# Mutating a minibinder against a Ciona C2 domain-containing protein

The target, from a Ciona intestinalis C2 domain-containing protein: MSIALRYIQGREKFGQLEIVVQGVRSLPTAADKSNIFVKGYFLPDKARATKQKTPLLQSSSNVQFDHQFVYTKVASDELSQRCVEITVWKEGLIGPNKLLGAVRLSTGTGQSFGDNVHWMDSTTEEIQLWQKMFDNFGSWSEGTITLRNIKPAT

The starting binder, 76 residues long: SKKEVKKLLKLLKKKIKEQKAFIKVAKIYVKNGVEPGYDNEFEDFDEEEYEDLKRKLGSLKRSYRRNKRKLKRLSQ

Structure prediction before any mutation:
């Protein structure tokens, strides 16, 4: 998945977190012409208030969304405690949509606001892109992140 | 053709039945809620996804009615 990130500091301690879902390539659905879309959450989010979605696009070897998710009124000090979870879905014609893969952009500490959470499990490349944003507030930080399975092992 | 419309009607009837059954299950999951990041199959399943399932059911029912009328015309 190709992603661009930016945090713009505003007045006081609040700013704006912007994520561009540029594209996704090498999906297993490339040959079957399934419709796909991408969801974003800014975790923790029990109320699902941070949910954002791209339009549906037909799957191919290289799907270009170029779609922006925007989170306003984000304090800069919550960035180390929260996670941008981006999930790629195959549209279900009957029943639920199918998860094709995900990324989790965070510090990867395993903790959020003092709680142990399993979704603070960012990989090295996910942490590196998140850290690049921290080092370059106001500028776009870009990366290509490998989609992974986030389903819990049972 | 008449044969193709009959096949489509059988498929649509099956899909409508399956979608109705899934909507009943989905309603239980919306009421019990799973916060994002925890459940793989229903991780993001909320009121919006539930309404999408109902919209898809409505679309299936409309398609069924259109094709049922088409079959009647082809049988006259």
């Amino acid at each position: 998945m190709s992603i661009a990130l930016r945090y713009i500091q505003g007045r006081e301690k609040f700013g704006q977190l912007e994520i561009v879902v540029q594209g996704v390539r090498s999906l297993p659905t490339a040959a079957d012409k399934s419709n796909i879309f991408v969801k974003g959450y800014f975790l923790p989010d029990k109320a699902r208030a941070t949910k954002q979605k791209t339009p549906l696009l037909q799957s191919s070897s290289n799907v270009q969304f170029d779609h922006q998710f925007v989170y306003t009124k984000v304090a800069s000090d919550e960035l180390s405690q929260r996670c941008v979870e981006i999930t790629v879905w195959k549209e279900g014609l009957i029943g639920p949509n199918k998860l094709l893969g995900a990324v989790r952009l965070s510090t990867g500490t395993g903790q959020s606001f003092g709680d142990n959470v399993h979704w603070m499990d960012s990989t090295t490349e996910e942490i590196q892109l998140w850290q690049k944003m921290f080092d370059n507030f106001g500028s776009w930080s870009e990366g290509t992140i490998t989609l992974r399975n986030i389903k819990p092992a049972t | 053709s008449k044969k193709e419309v009959k096949k489509l009607l059988k498929l649509l009837k099956k899909k409508i039945k399956e979608q109705k059954a899934f909507i009943k299950v989905a309603k239980i999951y919306v009421k019990n809620g799973v916060e994002p990041g925890y459940d793989n199959e229903f991780e993001d399943f909320d009121e919006e996804e539930y309404e999408d399932l109902k919209r898809k059911l409505g679309s299936l029912k409309r398609s069924y009615r259109r094709n049922k009328r088409k079959l009647k015309r082809l049988s006259q």

The target site spans strand residues Lys39, Tyr41, Trp89 and Leu99, plus loops carrying Arg48, Lys51, Lys53, Glu91 through Asn97, and Ile150 through Pro152. All structures and outcomes here are model predictions, so experiments could show otherwise.

Every mutation is in the binder. Each variant is built on and compared with the current lead, initially the starting sequence.

## Variant 1: p.Phe45Glu

p.Phe45Glu is predicted to make the binder less potent. It trades an aromatic loop residue for an acid, but neither version docks reliably, so contacts cannot explain the drop.

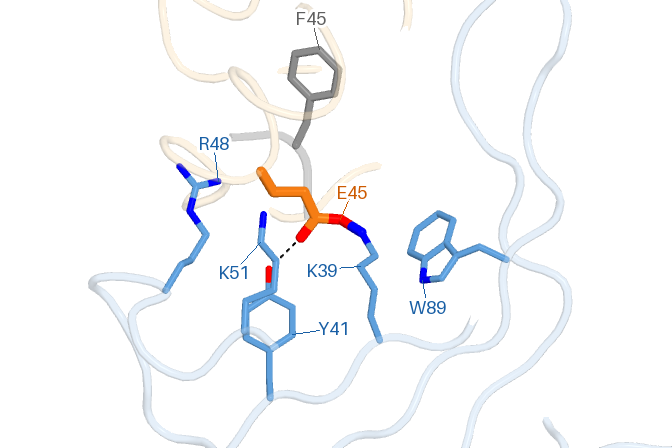
p.Phe45Glu with target Lys39, Tyr41, Arg48, Lys51 and Trp89; close-ups show old side chains in gray, new ones in orange and target residues in blue. Throughout, dashed lines are the polar contacts of just the one model drawn; the discussion ignores those that don't recur across predictions.

## Variant 2: p.Glu41Leu and p.Asp46Phe

Modeling suggests that, with p.Glu41Leu and p.Asp46Phe, the binder loses affinity. Two loop acids become hydrophobic together, and the binding mode stays uncertain, so neither can be singled out.

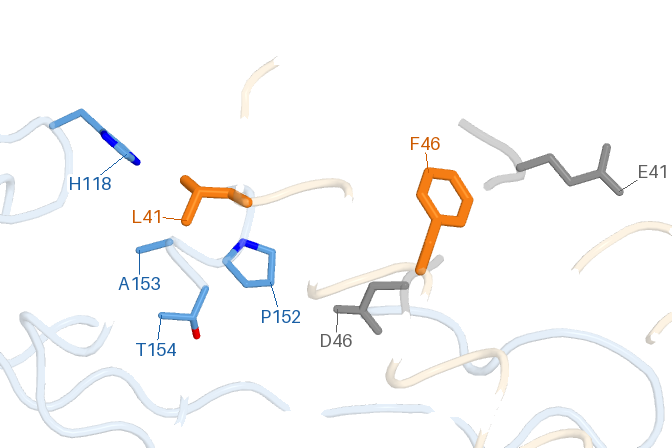
p.Glu41Leu and p.Asp46Phe with target His118, Pro152, Ala153 and Thr154, the old binder overlaid on the new pose.

## Variant 3: p.Asp44Leu and p.Glu48Gln

Following p.Asp44Leu and p.Glu48Gln, the predicted complex is less stable. The binder gives up negative charges in its loop and helix 2. That might suit a basic site poorly, though there is no dependable structure to check.

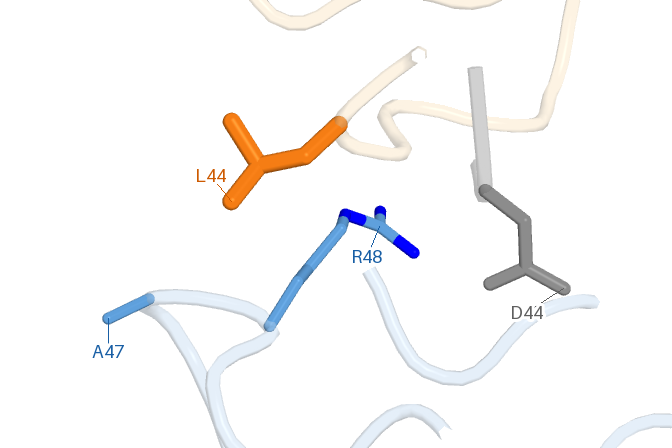
p.Asp44Leu with target Ala47 and Arg48, the old binder overlaid on the new pose.

## Variant 4: p.Glu49Met

p.Glu49Met in helix 2 is predicted to disfavor binding. An acid gives way to a flexible hydrophobic side chain, with the binder's placement still unresolved.

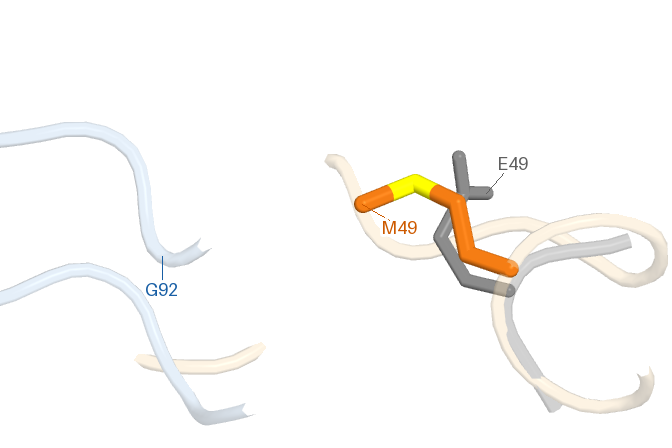
p.Glu49Met with target Gly92, the old binder overlaid on the new pose.

## Variant 5: p.Phe22Asp

p.Phe22Asp renders the binder less potent in the model. Helix 1 swaps a large nonpolar ring for a short acid that favors helices less. The docking is too uncertain to reveal the cause.

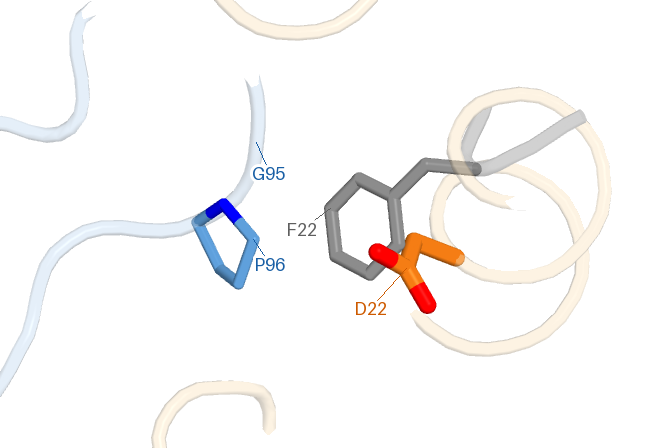
p.Phe22Asp with target Gly95 and Pro96.

## Variant 6: p.Glu48Lys

Modeling suggests that, upon p.Glu48Lys, affinity stays about the same. The original helix 2 glutamate has no well-defined position against the target, and the lysine finds no lasting partner. The lead is unchanged.

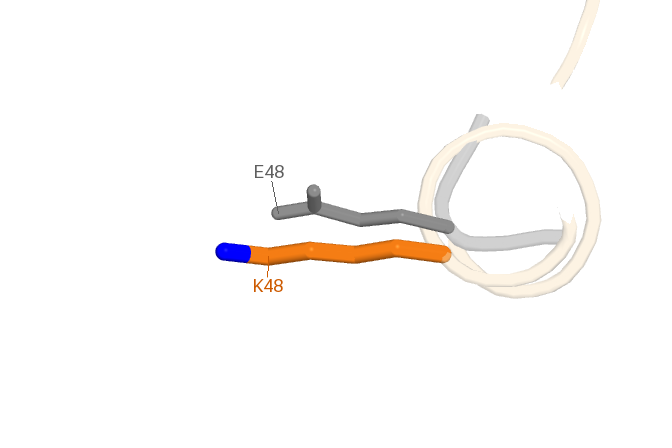
p.Glu48Lys, the old binder overlaid on the new pose, with no target residue near enough to draw.

## Variant 7: p.Pro36Tyr and p.Lys56Arg

After p.Pro36Tyr and p.Lys56Arg, the computed complex is about equally stable. The binder's loop loses a rigid proline and helix 2 keeps its positive charge, but no clear binding mode emerges. The starting sequence remains the lead.

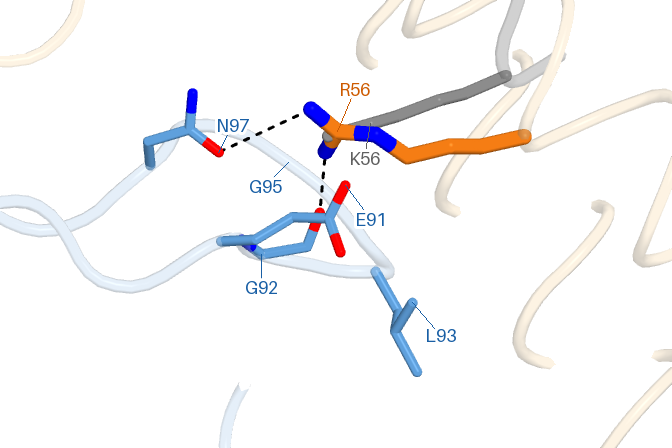
p.Lys56Arg with target Glu91, Gly92, Leu93, Gly95 and Asn97.

## Variant 8: p.Glu43Arg

p.Glu43Arg in the loop is predicted to favor binding, and this variant becomes the current lead. Where the glutamate had no settled placement, the arginine forms a salt bridge with target Glu85 and lies against Trp89, despite the nearby positive charge of target Arg104. Its long, charged side chain may help the binder settle into one orientation.

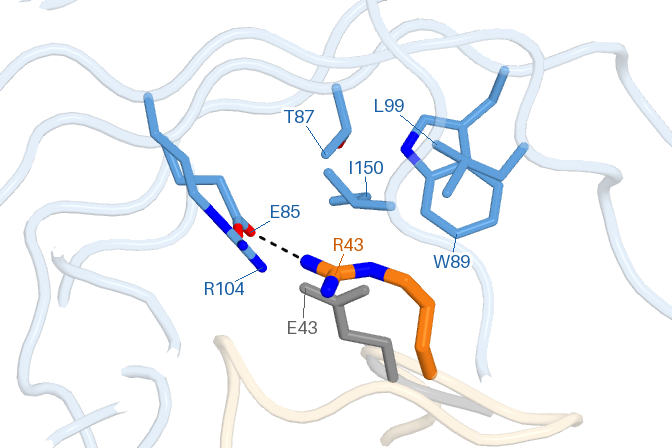
p.Glu43Arg with target Glu85, Thr87, Trp89, Leu99, Arg104 and Ile150.

## Variant 9: p.Leu53Met

p.Leu53Met makes the binder more potent by prediction, and is carried forward. Both leucine and methionine rest on target Gly95 from helix 2, so the contact changes lie elsewhere.

Binder Phe22 now meets target Ile94, binder Tyr38 meets target Lys151, and binder Asp44 gains a backbone hydrogen bond with target Lys39. Binder Arg43 leaves target Glu85 and Arg104, while binder Glu49 loses its salt bridge to target Lys51. The more flexible methionine may let the interface reseat.

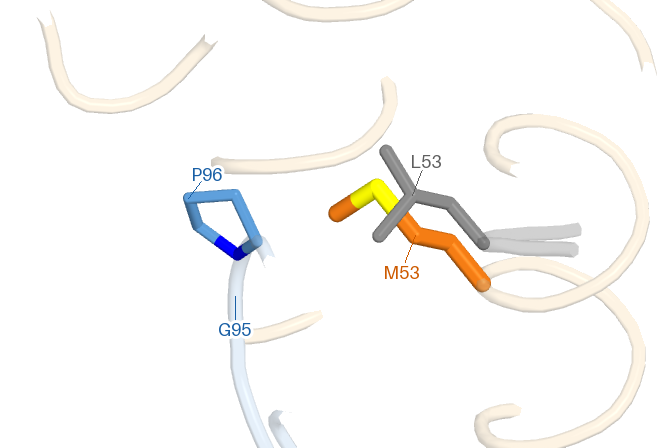
p.Leu53Met with target Gly95 and Pro96.

## Variant 10: p.Arg43Ser and p.Phe45Glu

Modeling suggests that, with p.Arg43Ser and p.Phe45Glu, the binder loses a great deal of affinity. In the lead, binder Arg43 hydrogen-bonds to the backbone of target Ile150 and touches Pro152, while binder Phe45 makes a backbone hydrogen bond with target Arg48. The variant no longer docks convincingly. p.Phe45Glu was also unfavorable alone, which makes it a suspect, but the serine's share is unknown.

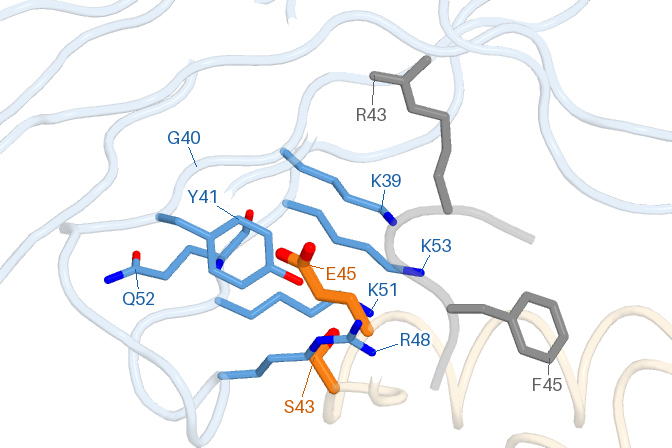
p.Arg43Ser and p.Phe45Glu overlaid on the earlier design's pose, with target Lys39, Gly40, Tyr41, Arg48, Lys51, Gln52 and Lys53.

## Variant 11: p.Asp46Gln and p.Glu48Lys

Following p.Asp46Gln and p.Glu48Lys, the predicted complex is far less stable. In the lead, binder Asp46 pairs with target Lys51, and binder Glu48 with target Lys51 and Lys53. With one acid neutralized and the other reversed, the defined binding mode disappears, plausibly because attraction turns to repulsion.

p.Glu48Lys alone was neutral earlier, but that binder had no settled interface to lose. The two mutations cannot be separated here.

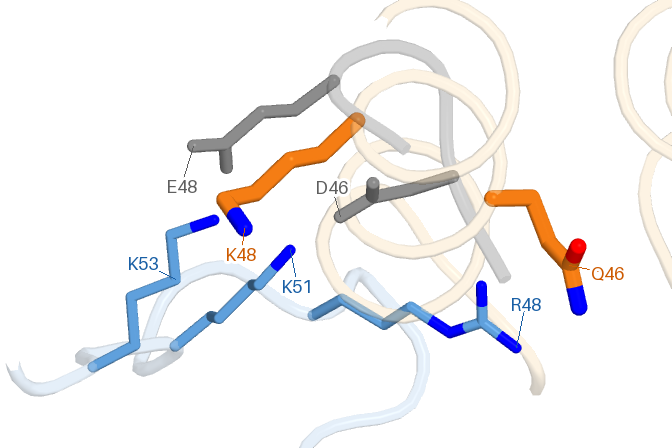
p.Asp46Gln and p.Glu48Lys overlaid on the earlier design's pose, with target Arg48, Lys51 and Lys53.

## Variant 12: p.Lys15Gln and p.Glu35Leu

Together, p.Lys15Gln and p.Glu35Leu favor binding in the model, and both join the current lead. In helix 1, Gln15 leans on target Ile94 just as the lysine did. Loop position 35 makes no consistent contact in either form.

Elsewhere, binder Asp44 gains a salt bridge with target Arg48, and binder Tyr38 leaves target Lys151. The new bridge may contribute, but neither mutation can be credited individually.

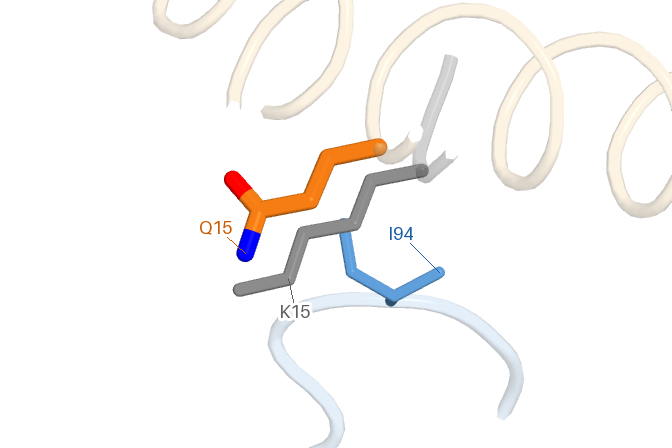
p.Lys15Gln with target Ile94.

## Variant 13: p.Asp44Gly and p.Glu49Asp

p.Asp44Gly with p.Glu49Asp is predicted to leave the binder less potent. Binder Asp44 forms salt bridges with target Lys39 and Arg48, hydrogen-bonds to Lys39 and Tyr41, and nestles against Tyr41 and Trp89. Glycine only grazes Lys39 and Arg48. The shorter acid at binder position 49 keeps its bridge to target Lys39, so suspicion falls on the glycine.

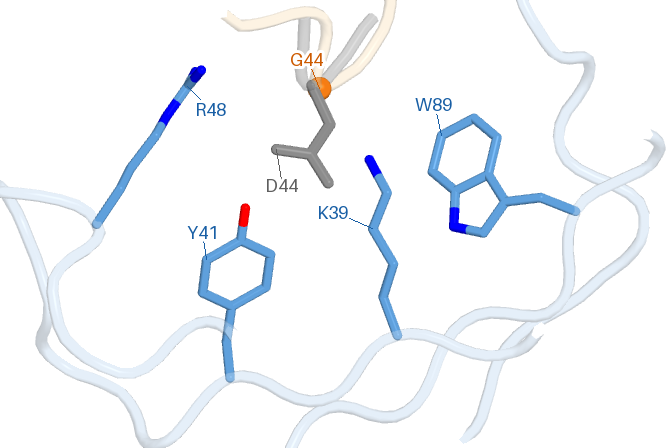
p.Asp44Gly with target Lys39, Tyr41, Arg48 and Trp89.

## Variant 14: p.Asp44Gly

Modeling suggests that, upon p.Asp44Gly alone, the binder loses affinity. The same network disappears, and binder Arg43 also loses touch with target Leu99. Removing this aspartate is therefore enough to hurt, probably because its carboxylate ties several target side chains together. Glycine may also loosen the loop.

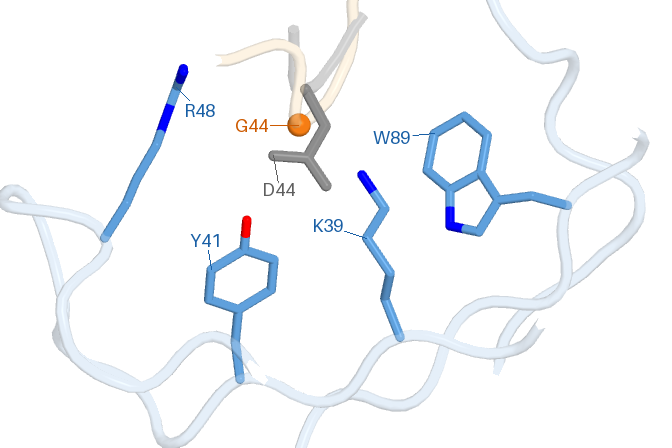
p.Asp44Gly on its own, with target Lys39, Tyr41, Arg48 and Trp89.

## Variant 15: p.Arg43Glu

After p.Arg43Glu restores the original residue, the predicted complex is about equally stable. The arginine touches target Trp89, Leu99, Ile150 and Pro152 and hydrogen-bonds to the Ile150 backbone, whereas glutamate keeps only Pro152. Binder Asp44 picks up target Pro152 and binder Asp46 touches target Arg48, while binder Phe45 loses its hydrogen bond to that residue.

So the arginine helped the starting sequence but seems dispensable now, perhaps because the later mutations hold the binder in place. The lead keeps Arg43.

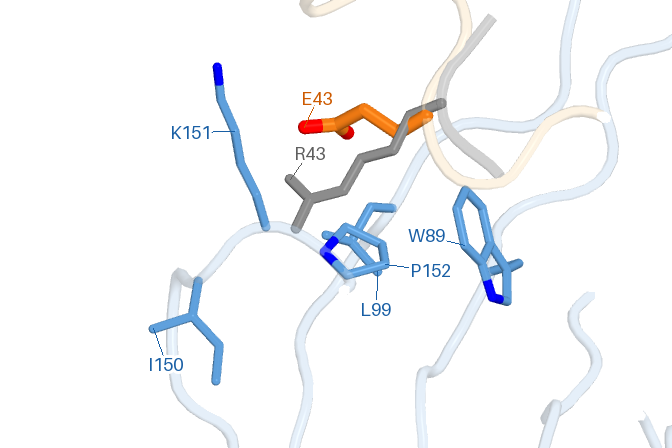
p.Arg43Glu with target Trp89, Leu99, Ile150, Lys151 and Pro152.

## Variant 16: p.Leu8Glu

p.Leu8Glu has a roughly neutral influence on predicted binding. Neither side chain at this helix 1 position engages the target consistently, which likely explains the tolerance. The lead keeps leucine.

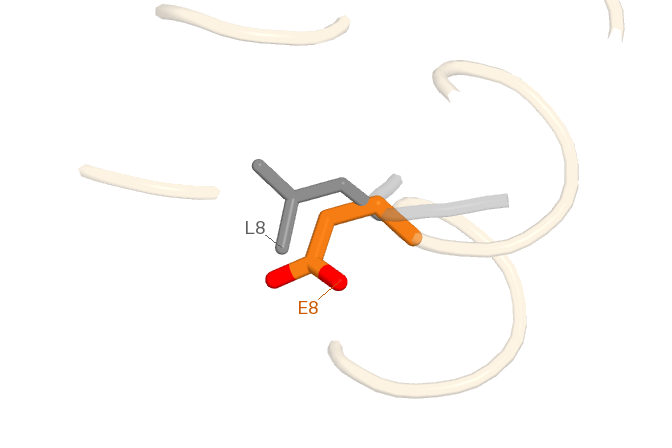
p.Leu8Glu, with no target residue near enough to draw.

## What this target wants from a binder

The best design is variant 12, carrying p.Lys15Gln, p.Glu35Leu, p.Glu43Arg and p.Leu53Met. It is predicted to bind far better than the start, with a confidently modeled interface.

Its sequence: SKKEVKKLLKLLKKQIKEQKAFIKVAKIYVKNGVLPGYDNEFRDFDEEEYEDMKRKLGSLKRSYRRNKRKLKRLSQ

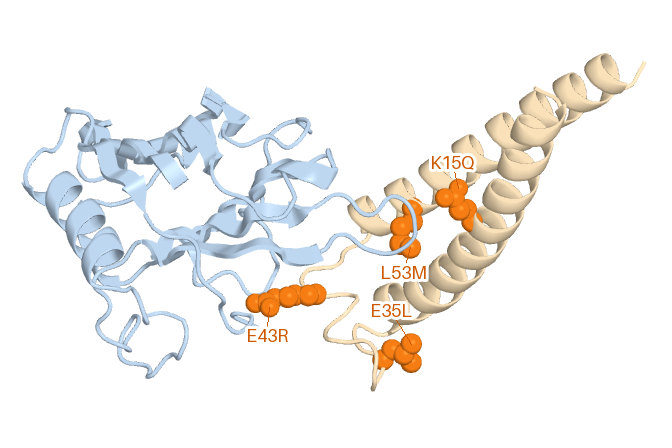
The whole final complex, with the target in pale blue, the binder in pale orange and side chains that differ from the start as orange spheres.

The predictions favor acids facing the target's basic patch. Binder Asp44 has the clearest support, bridging target Lys39 and Arg48 beside Tyr41 and Trp89. Binder Asp46 and Glu48 cover target Lys51 and Lys53, and binder Glu49 pairs with target Lys39, a bridge that aspartate can also make.

The target's Ile94, Gly95 and Pro96 take mostly nonpolar partners: binder Phe22, Phe42, Phe45, Met53 and Leu60, along with Gln15. Methionine is preferred over leucine at binder position 53. At the edges, binder Gln19 hydrogen-bonds to the target Gly95 backbone, and binder Lys56 pairs with target Glu91 and hydrogen-bonds to the Gly92 backbone. Binder position 43 accepts arginine or glutamate once the rest is in place.

The models argue against stripping or reversing the acidic cluster, and against putting acids in place of binder Phe22 or Phe45.